# Minibinder edits against a NUDIX hydrolase from Ferrovibrio terrae

A leucine, set among polar and charged neighbors on a helix of the Ferrovibrio terrae NUDIX hydrolase, lay at the heart of the site covered by a 77-residue helical minibinder. Nothing was measured in the lab: the structures were predicted, and each effect was judged from the computed interface.

Target sequence: MKTWRVRDRKLLYSTPRITLYRETVELPDGRIVDDYEQFDMKDFAIIFAQTTDGRVICERQYKHGLRKETLTLPGGQIEDGEDPLMAAQRELLEETGYSSGDWRPLGRFKTHANQGGATVYYFEARHCRLTAAPASGDLEDIQIELFPGAAVTAAARNGEFGVVADLAAIMLATMGNS

Starting binder sequence: MSLREVMRRLTSPDGEARRAFMEQLAREHDAGAVSALILLLVKKGYYDQAREFLAVAIARFGPDNDHIRRVRRAIAQ

Predicted complex (target, then binder):
């Protein structure tokens, strides 16, 4: 038997942002581990979005987990029951004012192999056009920056994207390009 | 026009002006853009206006458009 069996699960803590529980698990060899934490966070989407002239839509914003401003790609939480592609379209528009009719999925991945966390859904959006000027957020907290593709790759290499999920999106979007 | 102003006009209590603006947006933008605006209306709780705009989008882009079908399912829930 190569899977583990969940013998018990206790809720330890729950808010709208995070749910934490402790599992008792049986390993394939029969050993019991009774303190294996698991947690859930809201799933989210990240969009590698390109304008009609091929520039990549990026954001500069404060991320509290980093305690600083960083480059990010557009993205956001998927609401309960919402299709991930629908969430991506909504978030791109809401954060940047851009929209597109040309989307492809890049894949979905867990954030934490052992503890679960969230599933991140990656998309590419091509031929993005500005549908409305952005009026997002905490009022100039997100600055939209358009980068040539080579500049995005360079920024990723130089550590200017401080969030690993954005790096994965950039790699997934560009790994098929010659 | 700012997204704030777009949303204000999409949710105007003046039904004639609202419908005219929805039709204008459907003429000026593709199905992806219109779908994103409808989804934003849904997120903000403007369900009647989202259904109204969906009807405009169906008339413009057809009921079988991939974006339109997905939005229709989302609103039906």
């Amino acid at each position: 038997m190569k899977t583990w069996r969940v013998r018990d699960r206790k809720l330890l803590y729950s808010t709208p942002r995070i749910t934490l529980y402790r599992e008792t698990v049986e390993l394939p060899d029969g050993r019991i581990v009774d303190d294996y934490e698991q947690f859930d966070m809201k799933d989210f989407a990240i969009i590698f979005a390109q304008t009609t002239d091929g520039r990549v839509i990026c954001e500069r914003q404060y991320k509290h987990g980093l305690r600083k401003e960083t480059l990010t790609l557009p993205g956001g939480q998927i609401e309960d029951g919402e299709d991930p592609l629908m969430a991506a379209q909504r978030e791109l528009l809401e954060e940047t004012g851009y929209s597109s009719g040309d989307w492809r999925p890049l894949g979905r991945f867990k954030t934490h192999a052992n503890q679960g966390g969230a599933t991140v859904y990656y998309f590419e959006a091509r031929h993005c056009r500005l549908t409305a000027a952005p009026a997002s957020g905490d009022l100039e907290d997100i600055q939209i920056e358009l980068f040539p593709g080579a500049a995005v790759t360079a920024a990723a290499r130089n550590g200017e994207f401080g969030v690993v999920a954005d790096l994965a999106a950039i790699m997934l979007a560009t790994m098929g390009n010659s | 026009m700012s997204l704030r102003e777009v949303m204000r006009r999409l949710t105007s209590p003046d039904g004639e002006a609202r419908r005219a603006f929805m039709e204008q947006l459907a003429r000026e933008h593709d199905a992806g853009a219109v779908s994103a605006l409808i989804l934003l209306l849904v997120k903000k709780g403007y369900y009647d206006q989202a259904r109204e705009f969906l009807a405009v989008a169906i008339a413009r882009f057809g009921p079988d458009n991939d974006h339109i079908r997905r939005v229709r399912r989302a609103i039906a829930q």

That leucine was the target's Leu93. The binder's helix 3 lay against it and the nearby Met86, Gln89, Arg90 and Glu94. The binder's helix 5 reached the target's Asp83 and Leu85, and its N-terminus paired with the backbone of the target's Ala133. Each variant was made from, and compared with, the best design so far, called the baseline.

## 1. His67→Phe

The binder's His67, in helix 5, formed a hydrogen bond with the target's Gln89. Replacing it with phenylalanine was predicted to stabilize the complex greatly, and this variant became the baseline. The new ring packed against the target's Gln89, Gly101 and Trp103, while the binder's Ser35 gained a hydrogen bond to Gln89. A nonpolar ring probably suited the surface beside the tryptophan better, and the glutamine still had a polar partner.

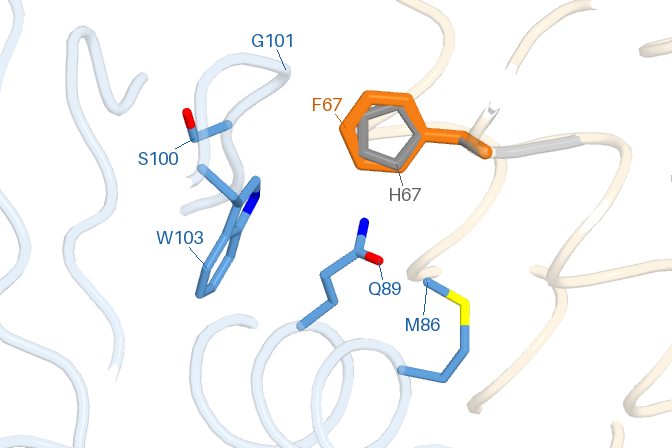
His67→Phe, with the old side chain in gray, the new one in orange, and target residues including Gln89, Gly101 and Trp103 in blue. Dashes in these pictures mark polar contacts in a single prediction; the text counts only contacts that most of the models share.

## 2. Arg72→Glu

Also in helix 5, the binder's Arg72 had no consistent contact with the target. The change to glutamate was predicted to be neutral, so the baseline stood. Glu72 found no lasting partner either, which likely explains why a full charge reversal mattered so little.

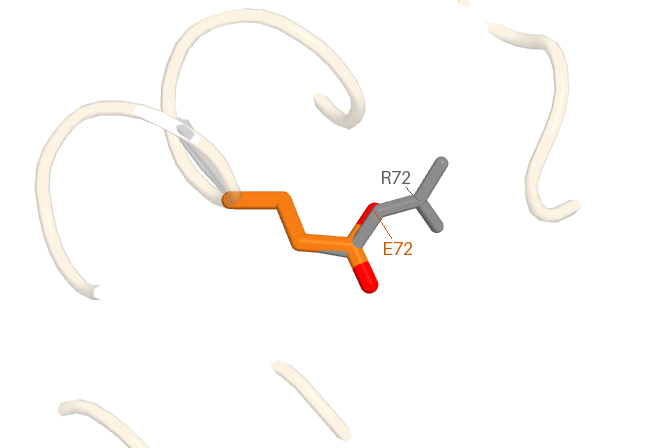
Arg72→Glu, with no target residue near enough to be drawn.

## 3. Asp30→Leu and Ala33→Ser

The binder's Asp30, in a loop, grazed the target's Ser100 and Gly101. Its Ala33, in helix 3, lightly touched the target's Ser99, Ser100 and Thr131. Together the edits had a strongly negative predicted effect and were discarded. Leu30 made no stable contact, while Ser33 formed a hydrogen bond with the target's Ser99. Losing the aspartate near a polar loop or enlarging residue 33 could have been responsible, and this variant could not separate the two.

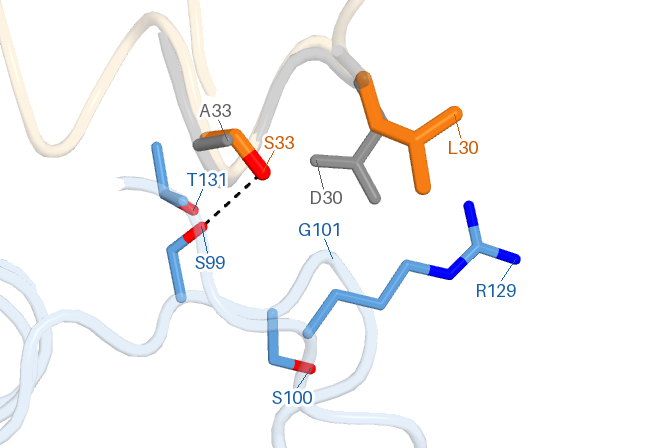
Asp30→Leu and Ala33→Ser beside the target's Ser99, Ser100, Gly101 and Thr131.

## 4. His29→Lys

The binder's loop residue His29 rested against the target's Thr131. Lysine here was expected to leave affinity essentially unchanged, and the baseline kept histidine. Lys29 only brushed the target's Leu130 and Thr131, suggesting that the histidine's packing contributed little.

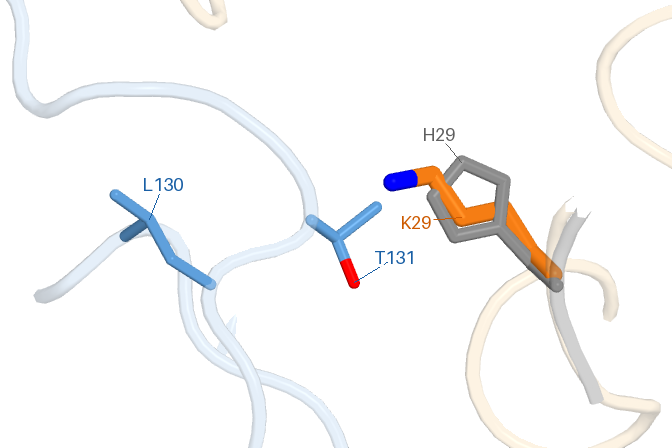
His29→Lys near the target's Leu130 and Thr131.

## 5. Leu3→Tyr

In helix 1, the binder's Leu3 packed against the target's Leu93 and Ala132 and made a backbone hydrogen bond with Ala133. Tyrosine was predicted to be highly deleterious and was not kept. The backbone bond survived, but the side-chain packing disappeared. The long, flat ring apparently could not settle into a nonpolar space that suited a branched leucine.

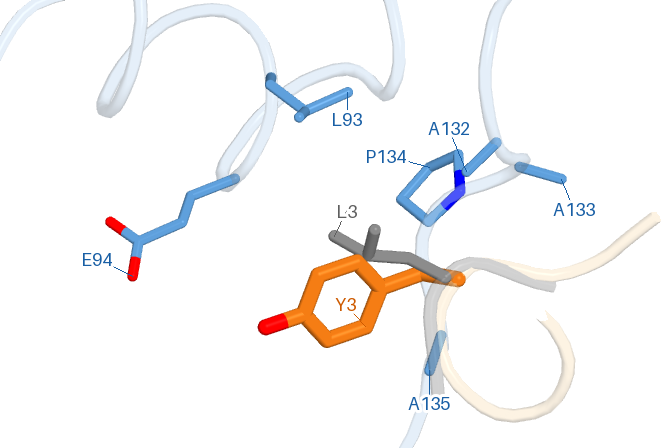
Leu3→Tyr among the target's Leu93, Glu94, Ala132 and Ala133.

## 6. Ser2→Lys and Leu37→Arg

Near the binder's N-terminus, Ser2 made glancing contact with the target's Ala132 and Ala133, while Leu37 in helix 3 packed against the target's Leu93. The pair of edits was expected to reduce affinity sharply, leaving the baseline in place. Lys2 lay against the target's Ala133. Arg37 still packed on Leu93 and added hydrogen bonds to the target's Ser99 and Thr131, including the latter's backbone. The cost of partly burying a charge may have outweighed those bonds, although neither edit was tried alone.

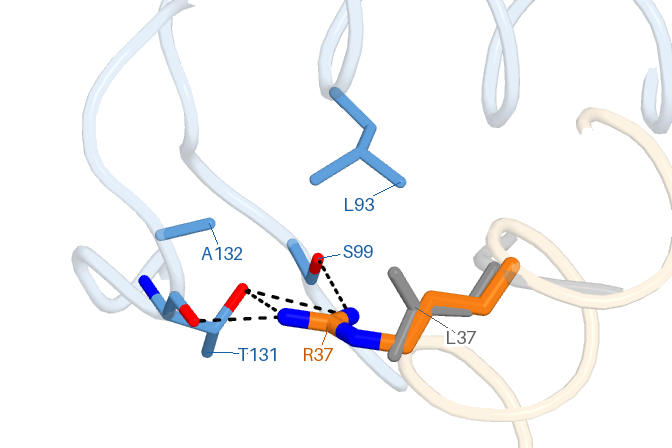
Leu37→Arg with the target's Leu93, Ser99, Thr131 and Ala132.

## 7. Ala33→Asn

The binder's Ala33, just within reach of the target's Ser99, Ser100 and Thr131, was changed to asparagine. The predicted effect was large and negative, and alanine stayed. Asn33 packed against the target's Ser99 and formed hydrogen bonds with it and the Ser100 backbone, but the binder's Ser35 lost its bond to the target's Gln89. A larger residue here may have nudged helix 3 out of position. As with serine in variant 3, a new hydrogen bond came with a poorer prediction.

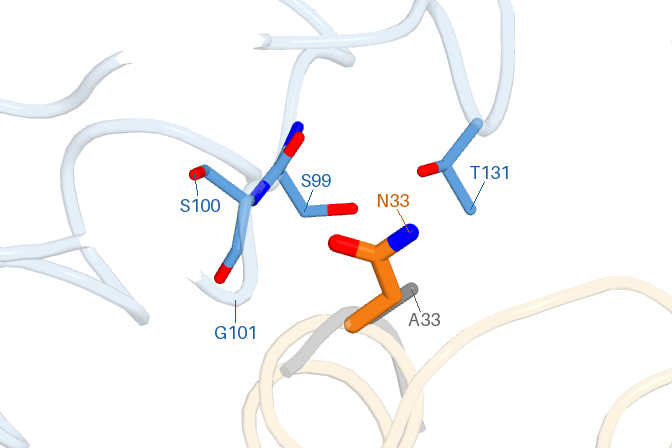
Ala33→Asn facing the target's Ser99, Ser100, Gly101 and Thr131.

## 8. Ala36→Ile

The binder's Ala36, in helix 3, sat against the target's Gln89 and Leu93. Isoleucine was predicted to destabilize the complex severely and was rejected. The variant could not be placed reliably on the target, so its contacts were unknown. Most likely the helices approached too closely here to admit a bulky, β-branched side chain.

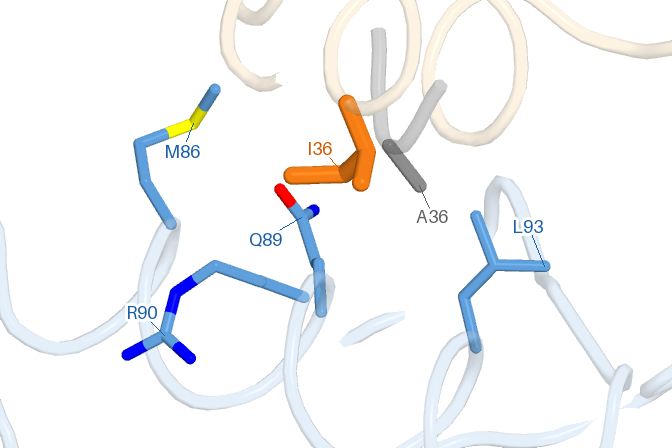
Ala36→Ile with the target's Met86, Gln89, Arg90 and Leu93.

## 9. Ser35→Ala and Val71→Gly

The binder's Ser35, in helix 3, held a hydrogen bond to the target's Gln89, and its Val71, in helix 5, skimmed the target's Met86. This combination was predicted to be deleterious and was not carried forward. Both new residues touched Met86 only faintly. Alanine removed the hydrogen-bonding hydroxyl, while glycine tends to loosen a helix, so either edit might account for the loss.

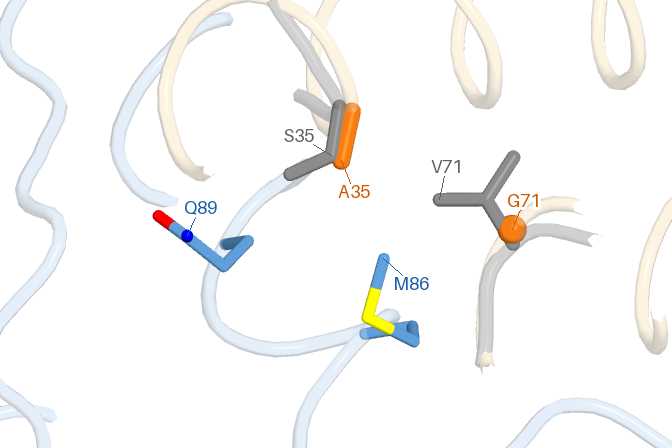
Ser35→Ala and Val71→Gly near the target's Met86 and Gln89.

## 10. Gly32→Gln

In helix 3, the binder's Gly32 made slight contact with the target's Gln89, Ser100 and Gly101. Glutamine was expected to reduce affinity greatly, so glycine remained. Gln32 packed against those same residues and formed a hydrogen bond with the Ser100 backbone. Elsewhere, the binder's Leu3 shifted from the target's Leu93 to Glu94, and its Ser35 and Ala36 lost their hold on Gln89. The added side chain seems to have acted as a wedge, making local contacts at the expense of the wider fit.

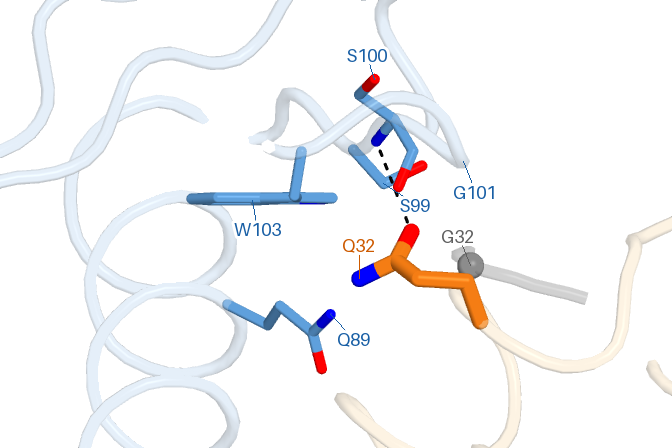
Gly32→Gln beside the target's Gln89, Ser100, Gly101 and Trp103.

## 11. Ser2→Val and Arg70→Glu

The binder's Ser2 grazed the target's Ala132 and Ala133. Its Arg70, in helix 5, formed a salt bridge with the target's Asp83 and packed against Leu85 and Met86. A large destabilization of the complex was predicted for the two edits, and both were dropped. Val2 packed on the target's Ala135. Glu70 still touched Met86 but put a negative charge next to Asp83, and the binder's Ser35 and Ala36 lost their contacts with the target's Gln89. Trading attraction for repulsion was the likeliest cause, though the valine could not be ruled out.

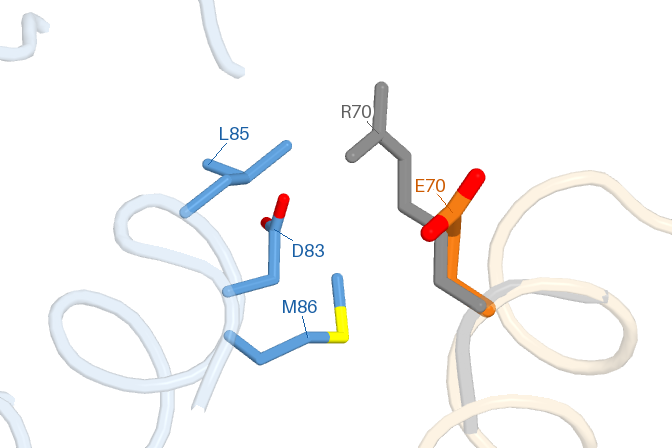
Arg70→Glu with the target's Asp83, Leu85 and Met86.

## 12. Leu40→Ala

The binder's Leu40, in helix 3, packed against the target's Glu94. Shortening it to alanine had a negative predicted effect, and the baseline was unchanged. Ala40 retained only a faint contact with the target's Leu93. The methyl group was presumably too short to cover the surface that leucine had reached.

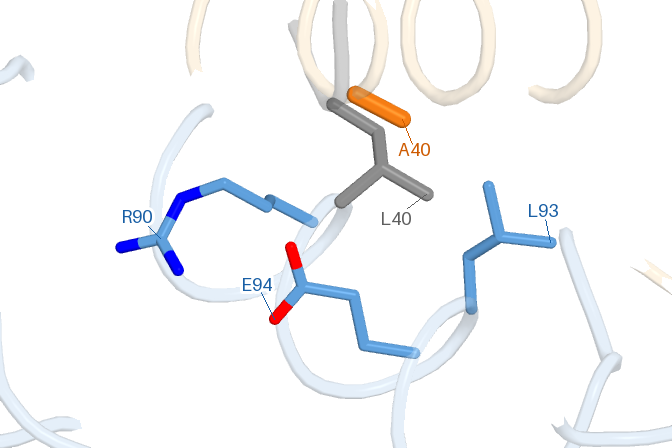
Leu40→Ala opposite the target's Arg90, Leu93 and Glu94.

## 13. Leu3→Arg and Gly32→Thr

The binder's Leu3 lay against the target's Leu93 and Ala132, with a backbone bond to Ala133, and its Gly32 brushed the target's Gln89, Ser100 and Gly101. Editing both was predicted to be strongly deleterious, and the variant was set aside. No dependable binding arrangement emerged. A charge at a nonpolar spot and a branched residue in a tight one were both plausible causes, in line with variants 5 and 10.

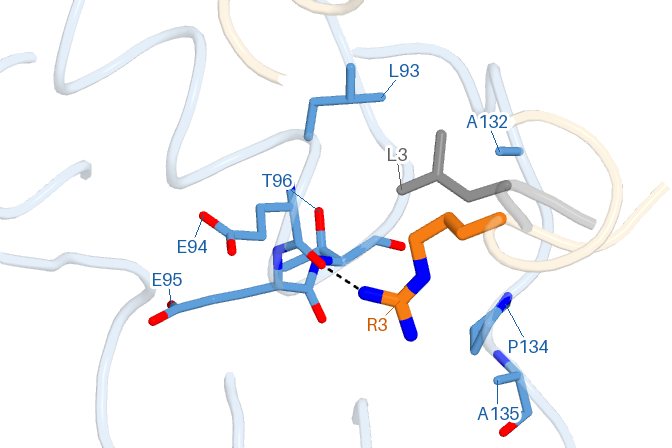
Leu3→Arg near the target's Leu93, Glu94, Ala132 and Ala135.

## 14. Ala33→Gly and Leu39→Ala

Both positions were in the binder's helix 3, where Ala33 lightly touched the target's Ser99, Ser100 and Thr131, and Leu39 packed against the target's Met86. The combination was expected to enhance affinity greatly and became the new baseline. Gly33 only grazed Ser99 and Ser100, as did Ala39 with the target's Met86 and Arg90. However, the binder's Leu40 gained packing on Arg90, and its Val71 on Met86. Removing bulk may have let the binder settle closer, but neither edit could be credited alone.

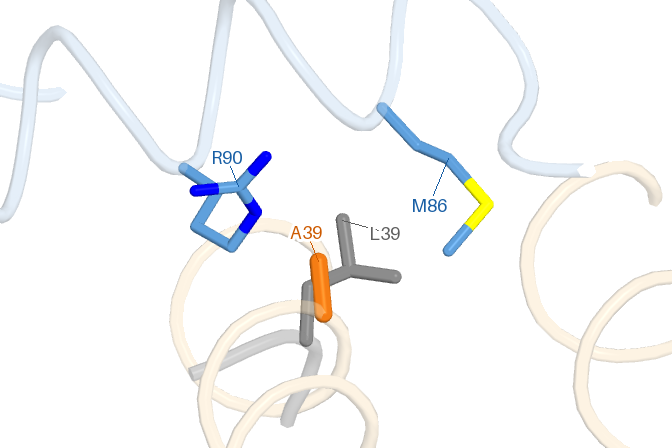
Leu39→Ala beside the target's Met86 and Arg90.

## 15. Leu40→Lys

In the new baseline, the binder's Leu40 packed against the target's Arg90 and Glu94. Lysine was predicted to destabilize the complex and was not adopted. Lys40 packed on Glu94 and formed a salt bridge with it, and the binder's Lys43 gained a salt bridge to the target's Glu79. Yet residue 40 no longer packed on Arg90, and the binder's Ser35 and Phe67 lost contact with the target's Gln89. Taken with the alanine result, this suggested that leucine's nonpolar bulk was worth more here than an ion pair.

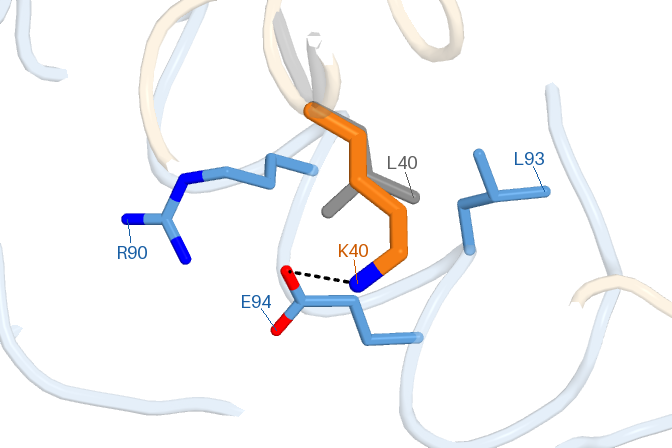
Leu40→Lys with the target's Arg90, Leu93 and Glu94.

## The final design and what the target favored

The best design overall was variant 14, carrying His67→Phe, Ala33→Gly and Leu39→Ala. Its interface was modelled with confidence, and it was predicted to be far more stable in complex than the starting binder.

Final binder sequence: MSLREVMRRLTSPDGEARRAFMEQLAREHDAGGVSALIALLVKKGYYDQAREFLAVAIARFGPDNDFIRRVRRAIAQ

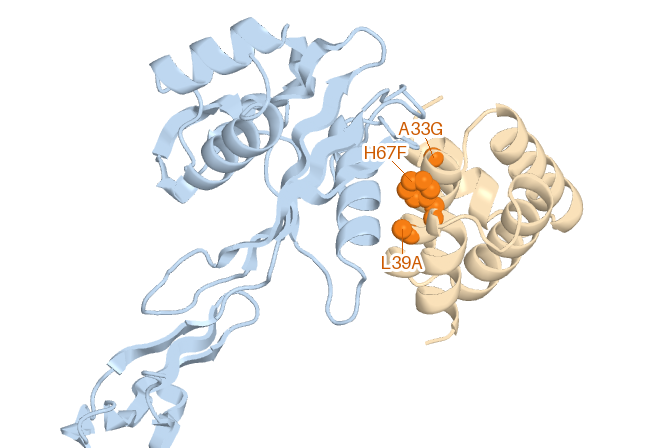
The whole final complex, with the target in pale blue, the binder in pale orange and the side chains that differ from the start as orange spheres.

The predictions favored nonpolar packing around the target's helix: the binder's Leu3 and Leu37 on the target's Leu93, its Leu40 across the target's Arg90 and Glu94, and its Phe67 beside the target's Trp103. Where helix 3 ran close to the target, they favored small residues, with glycine at binder positions 32 and 33 and alanine at 36 and 39. Positions 33 and 39 were shrunk only together, and position 37 was edited only in a pair.

The favored design also held polar anchors, though none was tested alone. The binder's Ser35 and Gly32 backbone bonded to the target's Gln89, its Asp30 to the target's Gly101 backbone, and its N-terminal backbone to the target's Ala133. Its Arg70 and Lys43 formed salt bridges with the target's Asp83 and Glu94, respectively. Binder positions 29 and 72 tolerated the edits tried.

The predictions argued against added bulk at binder positions 32, 33 and 36, tyrosine at 3, a shortened or charged residue at 40 and, less certainly, a negative charge facing the target's Asp83. Above all, they did not favor new hydrogen bonds or salt bridges that came at the cost of the close fit around the target's Gln89 and Leu93.